The target is cobalt-precorrin-5A hydrolase from Burkholderiaceae.

Target sequence: MKRLAVGIGCRRGASVEQIDAAVRDALRPHSIDEVRAVATIDIKANEPGIVEFCARYALPLHTFSREQIAAVAIAARTTPSAAVRAHLGVDGVCEPCALLAAPDGRLVIPKHTFNGVAVALADTVAPATVAHVPPLPHQQDPQ

Starting minibinder: MTQEERDARRMRQIRRAARILRRLAKEEARREPSESAELILEFLERLLKIIRKGGPVEEVDRLFRILQRAFAGSPVFQRLMRKFAQE

Folding the sequences together gives this model.
């Protein structure tokens, strides 16, 4: 079943082989066939290694802005946000991107760095396993 | 109702919720400073910036759900949500 979102951070010029190796290493024991989407920061939307990886496995590529990634990085961490902000480079985008691409999901593989490529995996959580959160009220919403 | 009308309504709901929660988080941080209040406030500031720049409602809604889930166990956030419900 395709349930996994893969968040990727890499330097400019990372090869498809470097990316493939990093994703497969992070996936163990999971299979690439369990992946439904790849995600990265918007400035990497045309990074050839990432684009080729997605084409090789027929995976959609989702991109997210620095602001979206920073917001999720803050929400996913309970530690001081200064440390998260300081690492919002290659190493800092993979976990927030995976979570952004897996709405209501949770990290199943935290940041995994292999040969300069950072990878994280998020899984879609079935709605029944998500902690109850009050719905958005209309305004004076009695719930 | 059209999809566009549904999207606009949802965006207005999220924007209003985010603005109220930001105000409440500022008040909470002044009354009882905490890292949780600071993180929630910073998240809301970034969310409102995304909304001002015209982000898609799906992305905005996703971020708001992430906030709710990430801070669901926070006593600070629980207080903010209770106060929000009284607005």
């Amino acid at each position: 079943m395709k349930r996994l979102a893969v968040g990727i951070g890499c330097r400019r010029g990372a090869s498809v082989e470097q990316i493939d190796a990093a994703v497969r290493d992070a996936l163990r024991p999971h299979s690439i066939d369990e992946v439904r989407a790849v995600a990265t920061i918007d400035i990497k939307a045309n990074e050839p290694g990432i684009v080729e990886f997605c084409a090789r496995y027929a995976l959609p590529l989702h991109t997210f802005s620095r602001e979206q990634i920073a917001a999720v990085a803050i929400a996913a961490r309970t530690t001081p946000s200064a440390a998260v902000r300081a690492h919002l480079g290659v190493d800092g985008v993979c976990e927030p991107c995976a979570l952004l691409a897996a709405p209501d999901g949770r990290l199943v593989i935290p940041k995994h760095t292999f040969n300069g490529v950072a990878v994280a995996l998020a899984d879609t959580v079935a709605p029944a396993t998500v902690a109850h959160v009050p719905p958005l009220p209309h305004q004076q919403d009695p719930q | 109702m059209t999809q566009e009308e549904r999207d606009a309504r949802r965006m207005r709901q999220i924007r209003r919720a985010a603005r109220i929660l930001r105000r409440l988080a500022k008040e909470e941080a002044r009354r009882e400073p905490s890292e949780s209040a600071e993180l929630i406030l910073e998240f809301l500031e970034r969310l409102l910036k995304i909304i001002r720049k015209g982000g898609p409602v799906e992305e905005v809604d996703r971020l708001f759900r992430i906030l709710q889930r990430a801070f669901a166990g926070s006593p600070v956030f629980q207080r903010l949500m209770r106060k929000f419900a009284q607005e």

All structures and effects on binding described here were inferred by computation, and none was observed in an experiment.

The first variant made the edit F64D in helix 3 of the binder, where Phe64 rested against Leu136 in a target loop. It ranked far worse than the starting design, which remained the baseline. No reliable bound arrangement was predicted, so there were no new contacts to inspect. The likely trouble was that a short, charged aspartate could not cover a leucine as the aromatic ring had, and would be costly to shield from water.

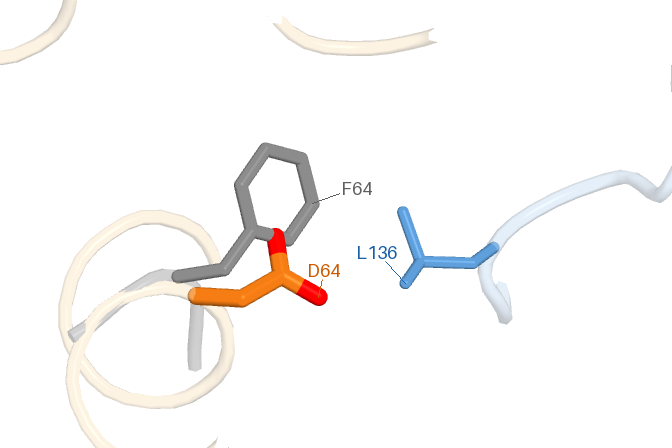
F64D laid onto the earlier design's pose beside target Leu136, with the old side chain in gray, the new one in orange and the target in blue. Here and below, any dashes link polar atoms that lie close in one sampled model; the text counts only contacts that most of the models share.

E59I, also in helix 3, replaced a glutamate that lay against target Gln68 and hydrogen-bonded to it. Predicted affinity increased, and this variant became the baseline. Ile59 still touched Gln68 and also reached the target's Phe64. Elsewhere, binder Phe71 moved from target Ala75 to Thr78, and binder Arg62 stopped packing against target Leu100. Nonpolar contact with the aromatic ring was probably worth more here than the hydrogen bond.

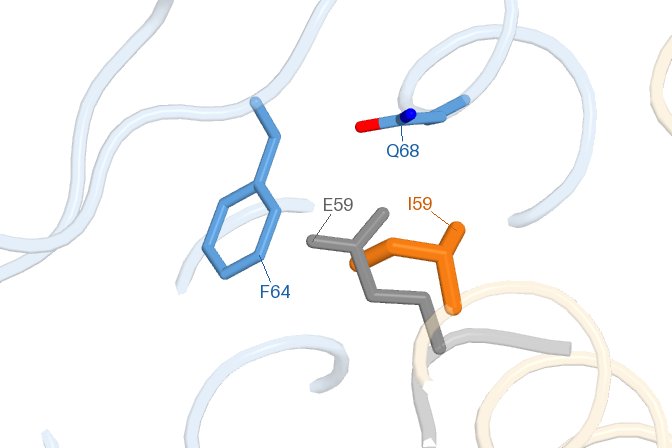
E59I with target Phe64 and Gln68.

In helix 1, Q13Y changed a glutamine that only grazed target His138. The variant ranked about level with the baseline and was not kept. The tyrosine found no lasting partner on the target, so its larger surface apparently went unused.

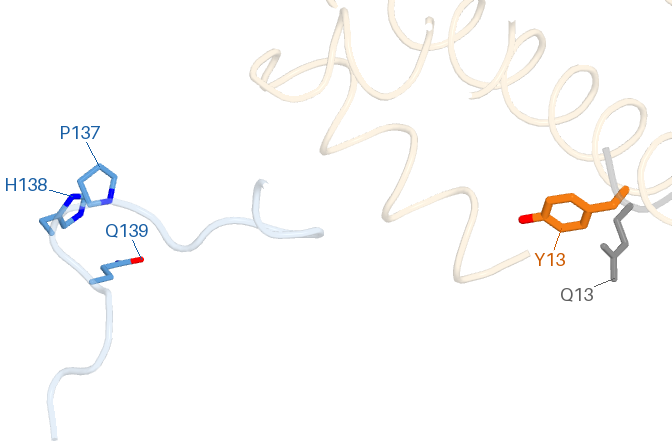
Q13Y near target Pro137, His138 and Gln139.

L39E+F43W altered two residues in helix 2, where Leu39 touched target Ile74 and Arg77, and Phe43 lay across target Ala71, Ile74 and Ala75. This pair scored far below the baseline and was dropped. The binder could no longer be placed on the target with confidence. A carboxylate beside Ile74 may have been unfavorable, or the larger indole may not have fitted against the target helix, but the variant could not separate those effects.

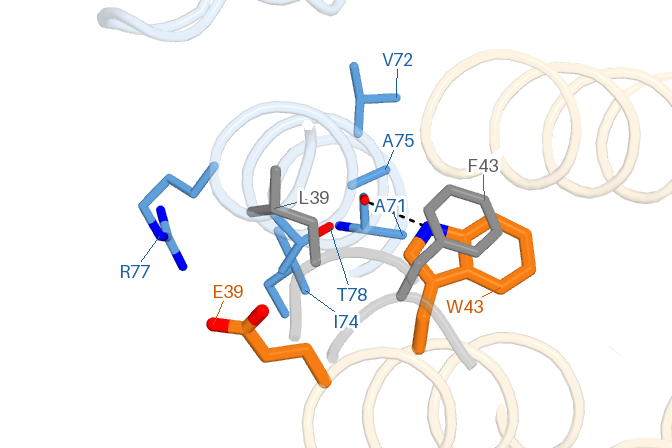
L39E+F43W with target Ala71, Ile74, Ala75 and Arg77.

R62W replaced the helix 3 arginine that hydrogen-bonded to the backbone of target Leu100 and leaned on Pro103. It ranked worse, so the arginine stayed. Trp62 spread over target Val72, Leu99, Leu100, Pro103 and Asp104, and binder Leu63 picked up target Ala71, but the hydrogen bond was gone. The broader packing seemingly failed to make up for that specific polar interaction.

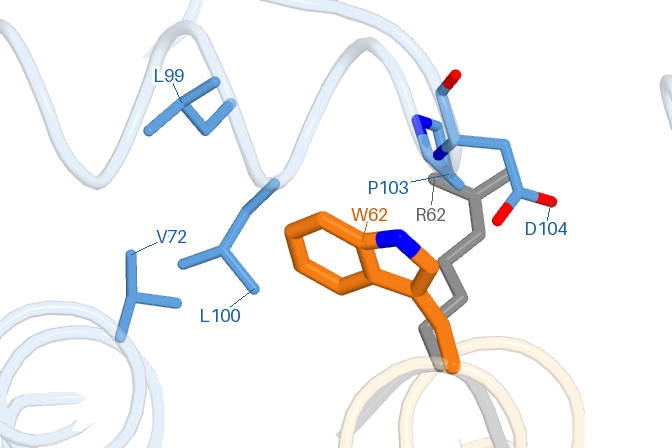
R62W, with the old binder laid onto the new pose, among target Val72, Leu99, Leu100, Pro103 and Asp104.

R9Y+Q13L changed two helix 1 residues with only glancing contacts, Arg9 to target Asp141 and Pro142, and Gln13 to target His138. Predicted affinity was essentially unchanged, and neither edit was carried forward. Neither new side chain settled on the target. Contact with target Ile74 passed from binder Phe43 to Arg46, and binder Phe71 returned from target Thr78 to Ala75. Both edited positions were probably too peripheral for added hydrophobic surface to help.

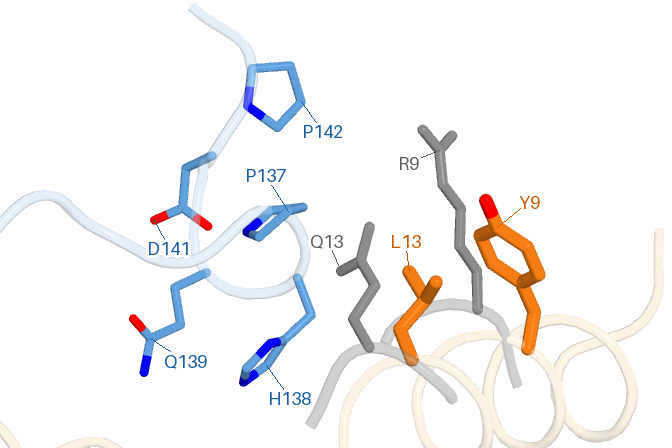
R9Y+Q13L near target His138, Asp141 and Pro142.

R9Q alone removed the charge from the same binder arginine at the edge of target Asp141 and Pro142. It scored about the same as the baseline, which was retained. Gln9 made no persistent contact, suggesting that the arginine's proximity to Asp141 had contributed little.

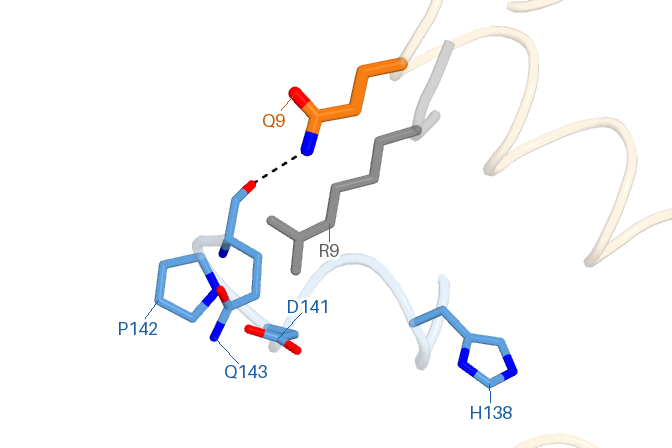
R9Q with target His138, Asp141, Pro142 and Gln143.

R6K exchanged one basic residue for another at a helix 1 position that had no stable contact with the target. The ranking hardly moved, and Arg6 was left in place. Lys6 was equally unengaged, the likely reason for the flat result. Binder Phe43 lost target Ile74 and binder Phe71 lost target Thr78, with no evident cost.

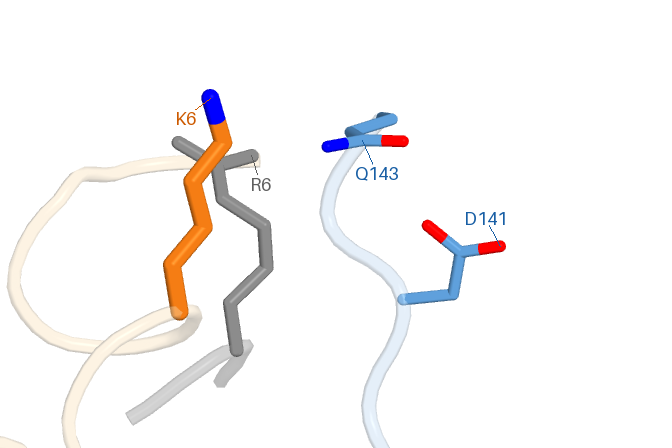
R6K with target Asp141 and Gln143.

R62V put a small branched side chain in place of the arginine that bonded to the target's Leu100 backbone and touched Pro103. The edit was expected to reduce affinity and was set aside. Val62 packed against both of those residues, but its side chain could not donate a hydrogen bond. With large and small hydrophobic replacements both falling short, the arginine's polar, charged end looked like the important part.

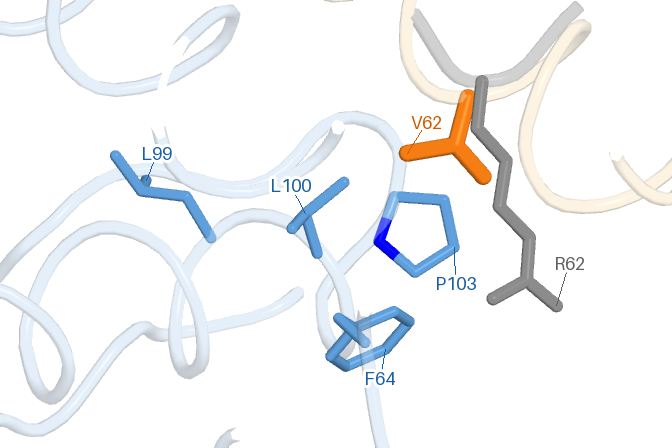
R62V among target Phe64, Leu99, Leu100 and Pro103.

In helix 2, R46V replaced an arginine that, in the current baseline, lay against target Ala70 and Ala71. The variant ranked higher and became the new baseline. Val46 touched target Glu67 and Ala71, while binder Lys53 gained a salt bridge to Glu67. Binder Arg62 and Leu63 also added packing against target Leu100 and Ala71, respectively. A compact side chain plausibly suited this alanine-rich surface better than a long charged one, letting neighboring residues settle in.

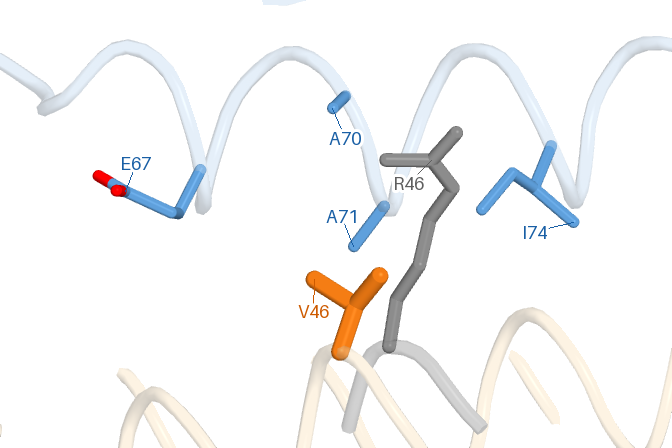
R46V facing target Glu67, Ala70, Ala71 and Ile74.

A70M enlarged a helix 3 alanine that touched target Ala75 and made a backbone hydrogen bond to target Thr78. Predicted affinity decreased, and the edit was discarded. Met70 kept both interactions and extended to target Ala76 and Leu99. Binder Arg65 and Ile66 gained packing too, but the contacts just acquired by binder Arg62 and Leu63 disappeared. The extra bulk may have made helix 3 sit less favorably, although the contacts alone did not settle the cause.

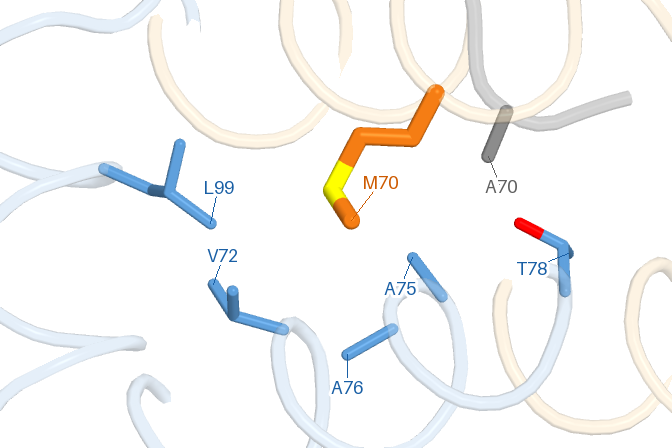
A70M with target Val72, Ala75, Ala76, Thr78 and Leu99.

F43H changed the helix 2 phenylalanine that covered target Ala71, Ile74 and Ala75. It ranked far lower than the baseline, so Phe43 was retained. His43 touched only Ala71, where it formed a hydrogen bond to the backbone, and binder Leu39 lost its hold on target Ile74. This nonpolar patch appeared to need a hydrophobic ring, and a smaller, more polar one served poorly even with a new hydrogen bond.

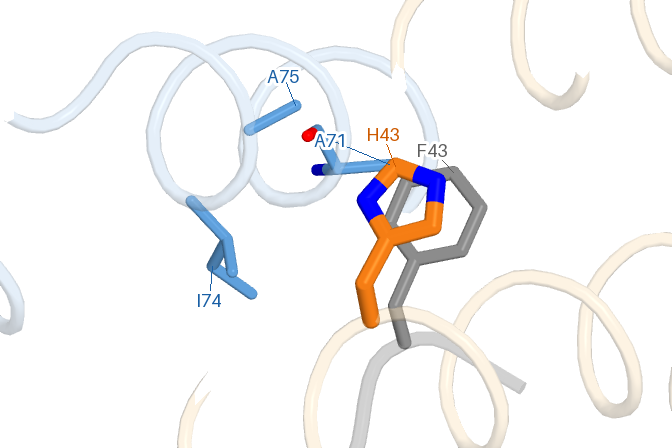
F43H against target Ala71, Ile74 and Ala75.

G55A+M81W combined an edit in a binder loop with one in helix 4, and neither original residue had a consistent target contact. The pair scored above the baseline, and both edits were carried forward. Trp81 packed against target Leu136, Ala55 just brushed target Gln68, and binder Leu63 lost target Ala71. Covering the leucine with an indole was a plausible source of the gain, but alanine could also have stiffened the loop, and neither edit was tested alone.

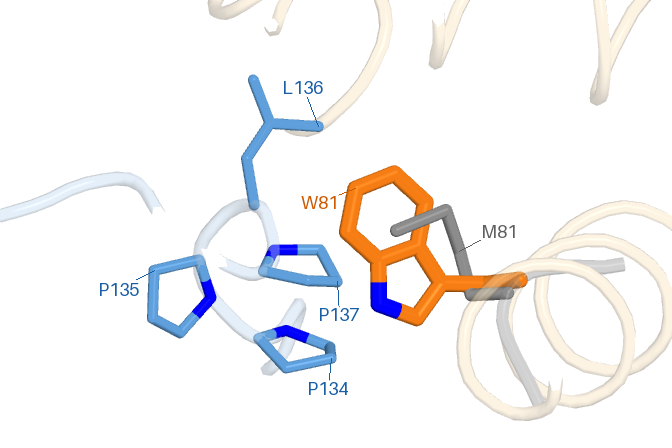
M81W beside target Pro134, Pro135, Leu136 and Pro137.

V46I added one carbon to the binder valine that touched target Glu67 and Ala71. There was no appreciable change in predicted affinity, and valine stayed. Ile46 contacted only Glu67, so the position seemed to accept either branched aliphatic residue without rewarding the larger one.

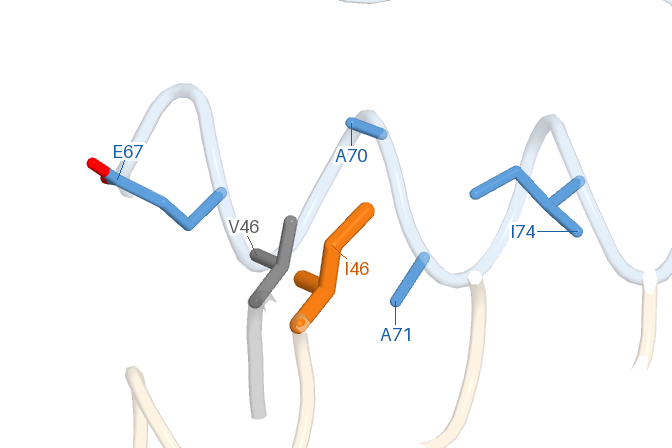
V46I with target Glu67, Ala70, Ala71 and Ile74.

R62P+F84R involved two separate patches. Binder Arg62 packed against target Leu100 and Pro103 while bonding to the Leu100 backbone, and Phe84 in helix 4 rested on target Leu136 and Pro137. The variant ranked much worse and was rejected. Pro62 retained only Pro103, and Arg84 had no regular partner. The binder shifted, gaining contacts through its Arg10 and Leu63 but losing packing on target Glu67 and Phe64. Proline could have distorted helix 3 as well as removing the hydrogen bond, and arginine was probably a poor match for the nonpolar loop patch. Their shares of the loss remained unknown.

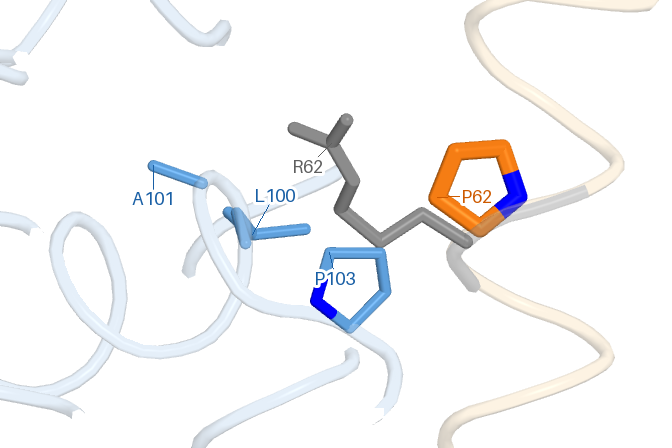
R62P with target Leu100, Ala101 and Pro103.

R62E reversed the charge of that same binder arginine beside target Leu100 and Pro103. Predicted affinity decreased sharply, leaving the baseline as it was. Glu62 scarcely reached Pro103, though binder Arg69 gained a contact with target Val133. Glutamate cannot donate a hydrogen bond to a backbone carbonyl, and repulsion from nearby target Asp104 might explain why it fared worse than valine or tryptophan.

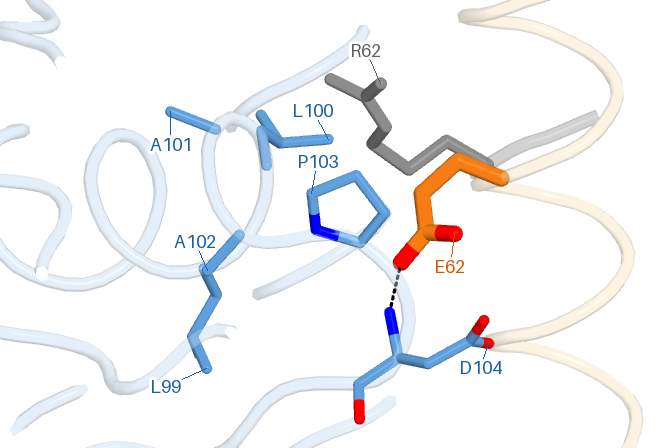
R62E alongside the target stretch from Leu99 to Asp104.

R65K swapped the helix 3 arginine that formed a salt bridge with target Asp104. It ranked on a par with the baseline and was not adopted. Lys65 made the same salt bridge, which suggested that either positively charged side chain could do this job.

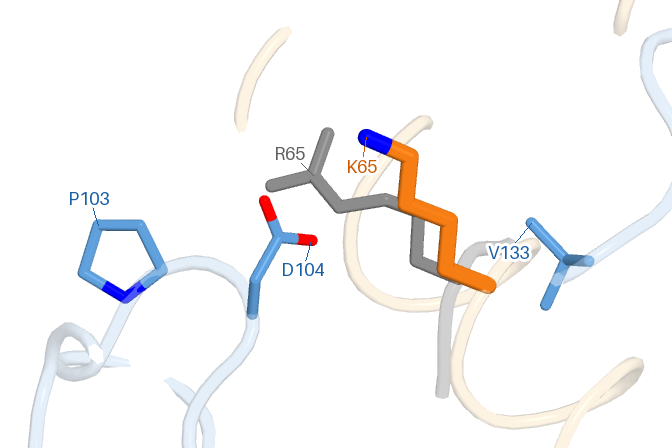
R65K with target Pro103, Asp104 and Val133.

R62Q+L63R changed adjacent binder residues that both touched target Leu100, with Arg62 also supplying its hydrogen bond and its contact with target Pro103. The combination was expected to reduce affinity greatly and was not kept. The prediction gave no dependable pose. Glutamine removed the charge at position 62, while arginine may have forced a charge into a tight nonpolar space at 63. Either or both could have been responsible.

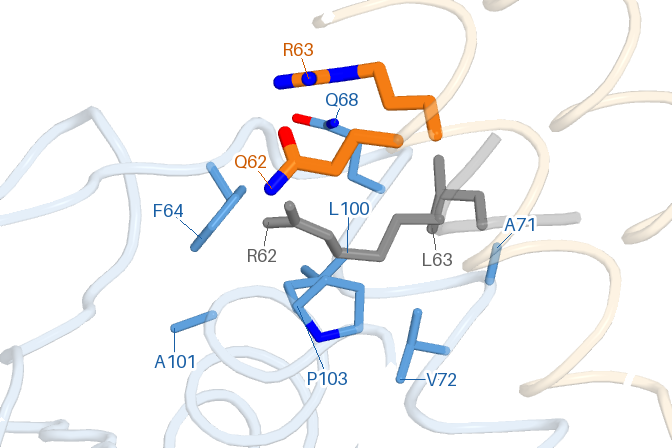
R62Q+L63R among target Gln68, Ala71, Val72, Leu100 and Pro103.

F71A removed the ring from a helix 3 phenylalanine that lay against target Thr78. This variant ranked better and took over as the baseline. The new alanine only skimmed Thr78, but binder Leu63 and Leu67 now reached target Ala71 and Ala75, respectively. In exchange, binder Phe43, Val46 and Arg62 lost their respective packing against target Ile74, Glu67 and Leu100. The ring may have been holding helix 3 away from the target helix, though the mixed gains and losses left that uncertain.

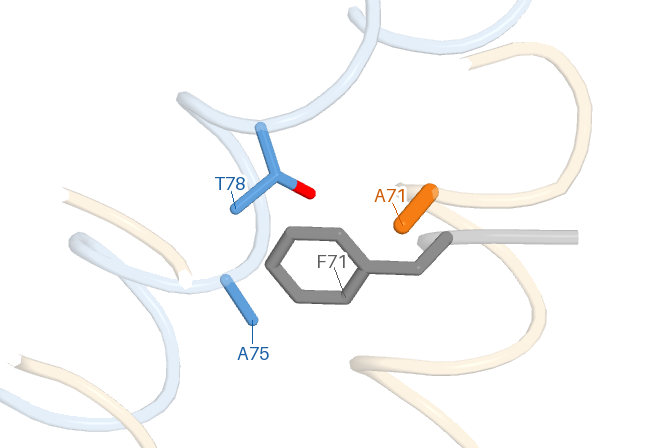
F71A with target Ala75 and Thr78.

The best design overall was E59I+R46V+G55A+M81W+F71A, which ranked far better than the start and had a confidently predicted interface.

Final sequence: MTQEERDARRMRQIRRAARILRRLAKEEARREPSESAELILEFLEVLLKIIRKGAPVEIVDRLFRILQRAAAGSPVFQRLWRKFAQE

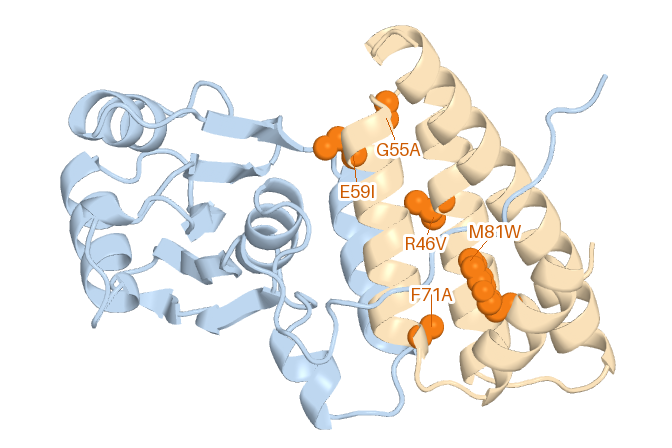
The whole final complex, with the target in pale blue, the binder in pale orange and side chains that differ from the start as orange spheres.

Taken together, the predictions favored close nonpolar packing along the target helix running through Glu67, Ala71 and Ala75. On the binder, that meant phenylalanine at 43, valine or isoleucine at 46, and isoleucine at 59 reaching target Phe64, supported by leucines at 39, 63 and 67. Alanine was preferred to the bulkier alternatives at binder positions 70 and 71. A second hydrophobic patch, target Leu136 and Pro137, was covered by the binder's aromatic Phe64, Trp81 and Phe84, although the latter two were tested only in paired edits.

Among polar contacts, the predictions favored arginine at binder position 62 for its hydrogen bond to the target's Leu100 backbone. Binder Lys49 and Lys53 paired with target Glu67, binder position 65 accepted arginine or lysine, and edits at 6, 9 and 13 made little difference. The changes to avoid were replacing Arg62, especially with an acid, and putting polar or charged side chains in place of the binder's hydrophobic anchors. Extra contacts from a larger residue did not reliably raise predicted affinity.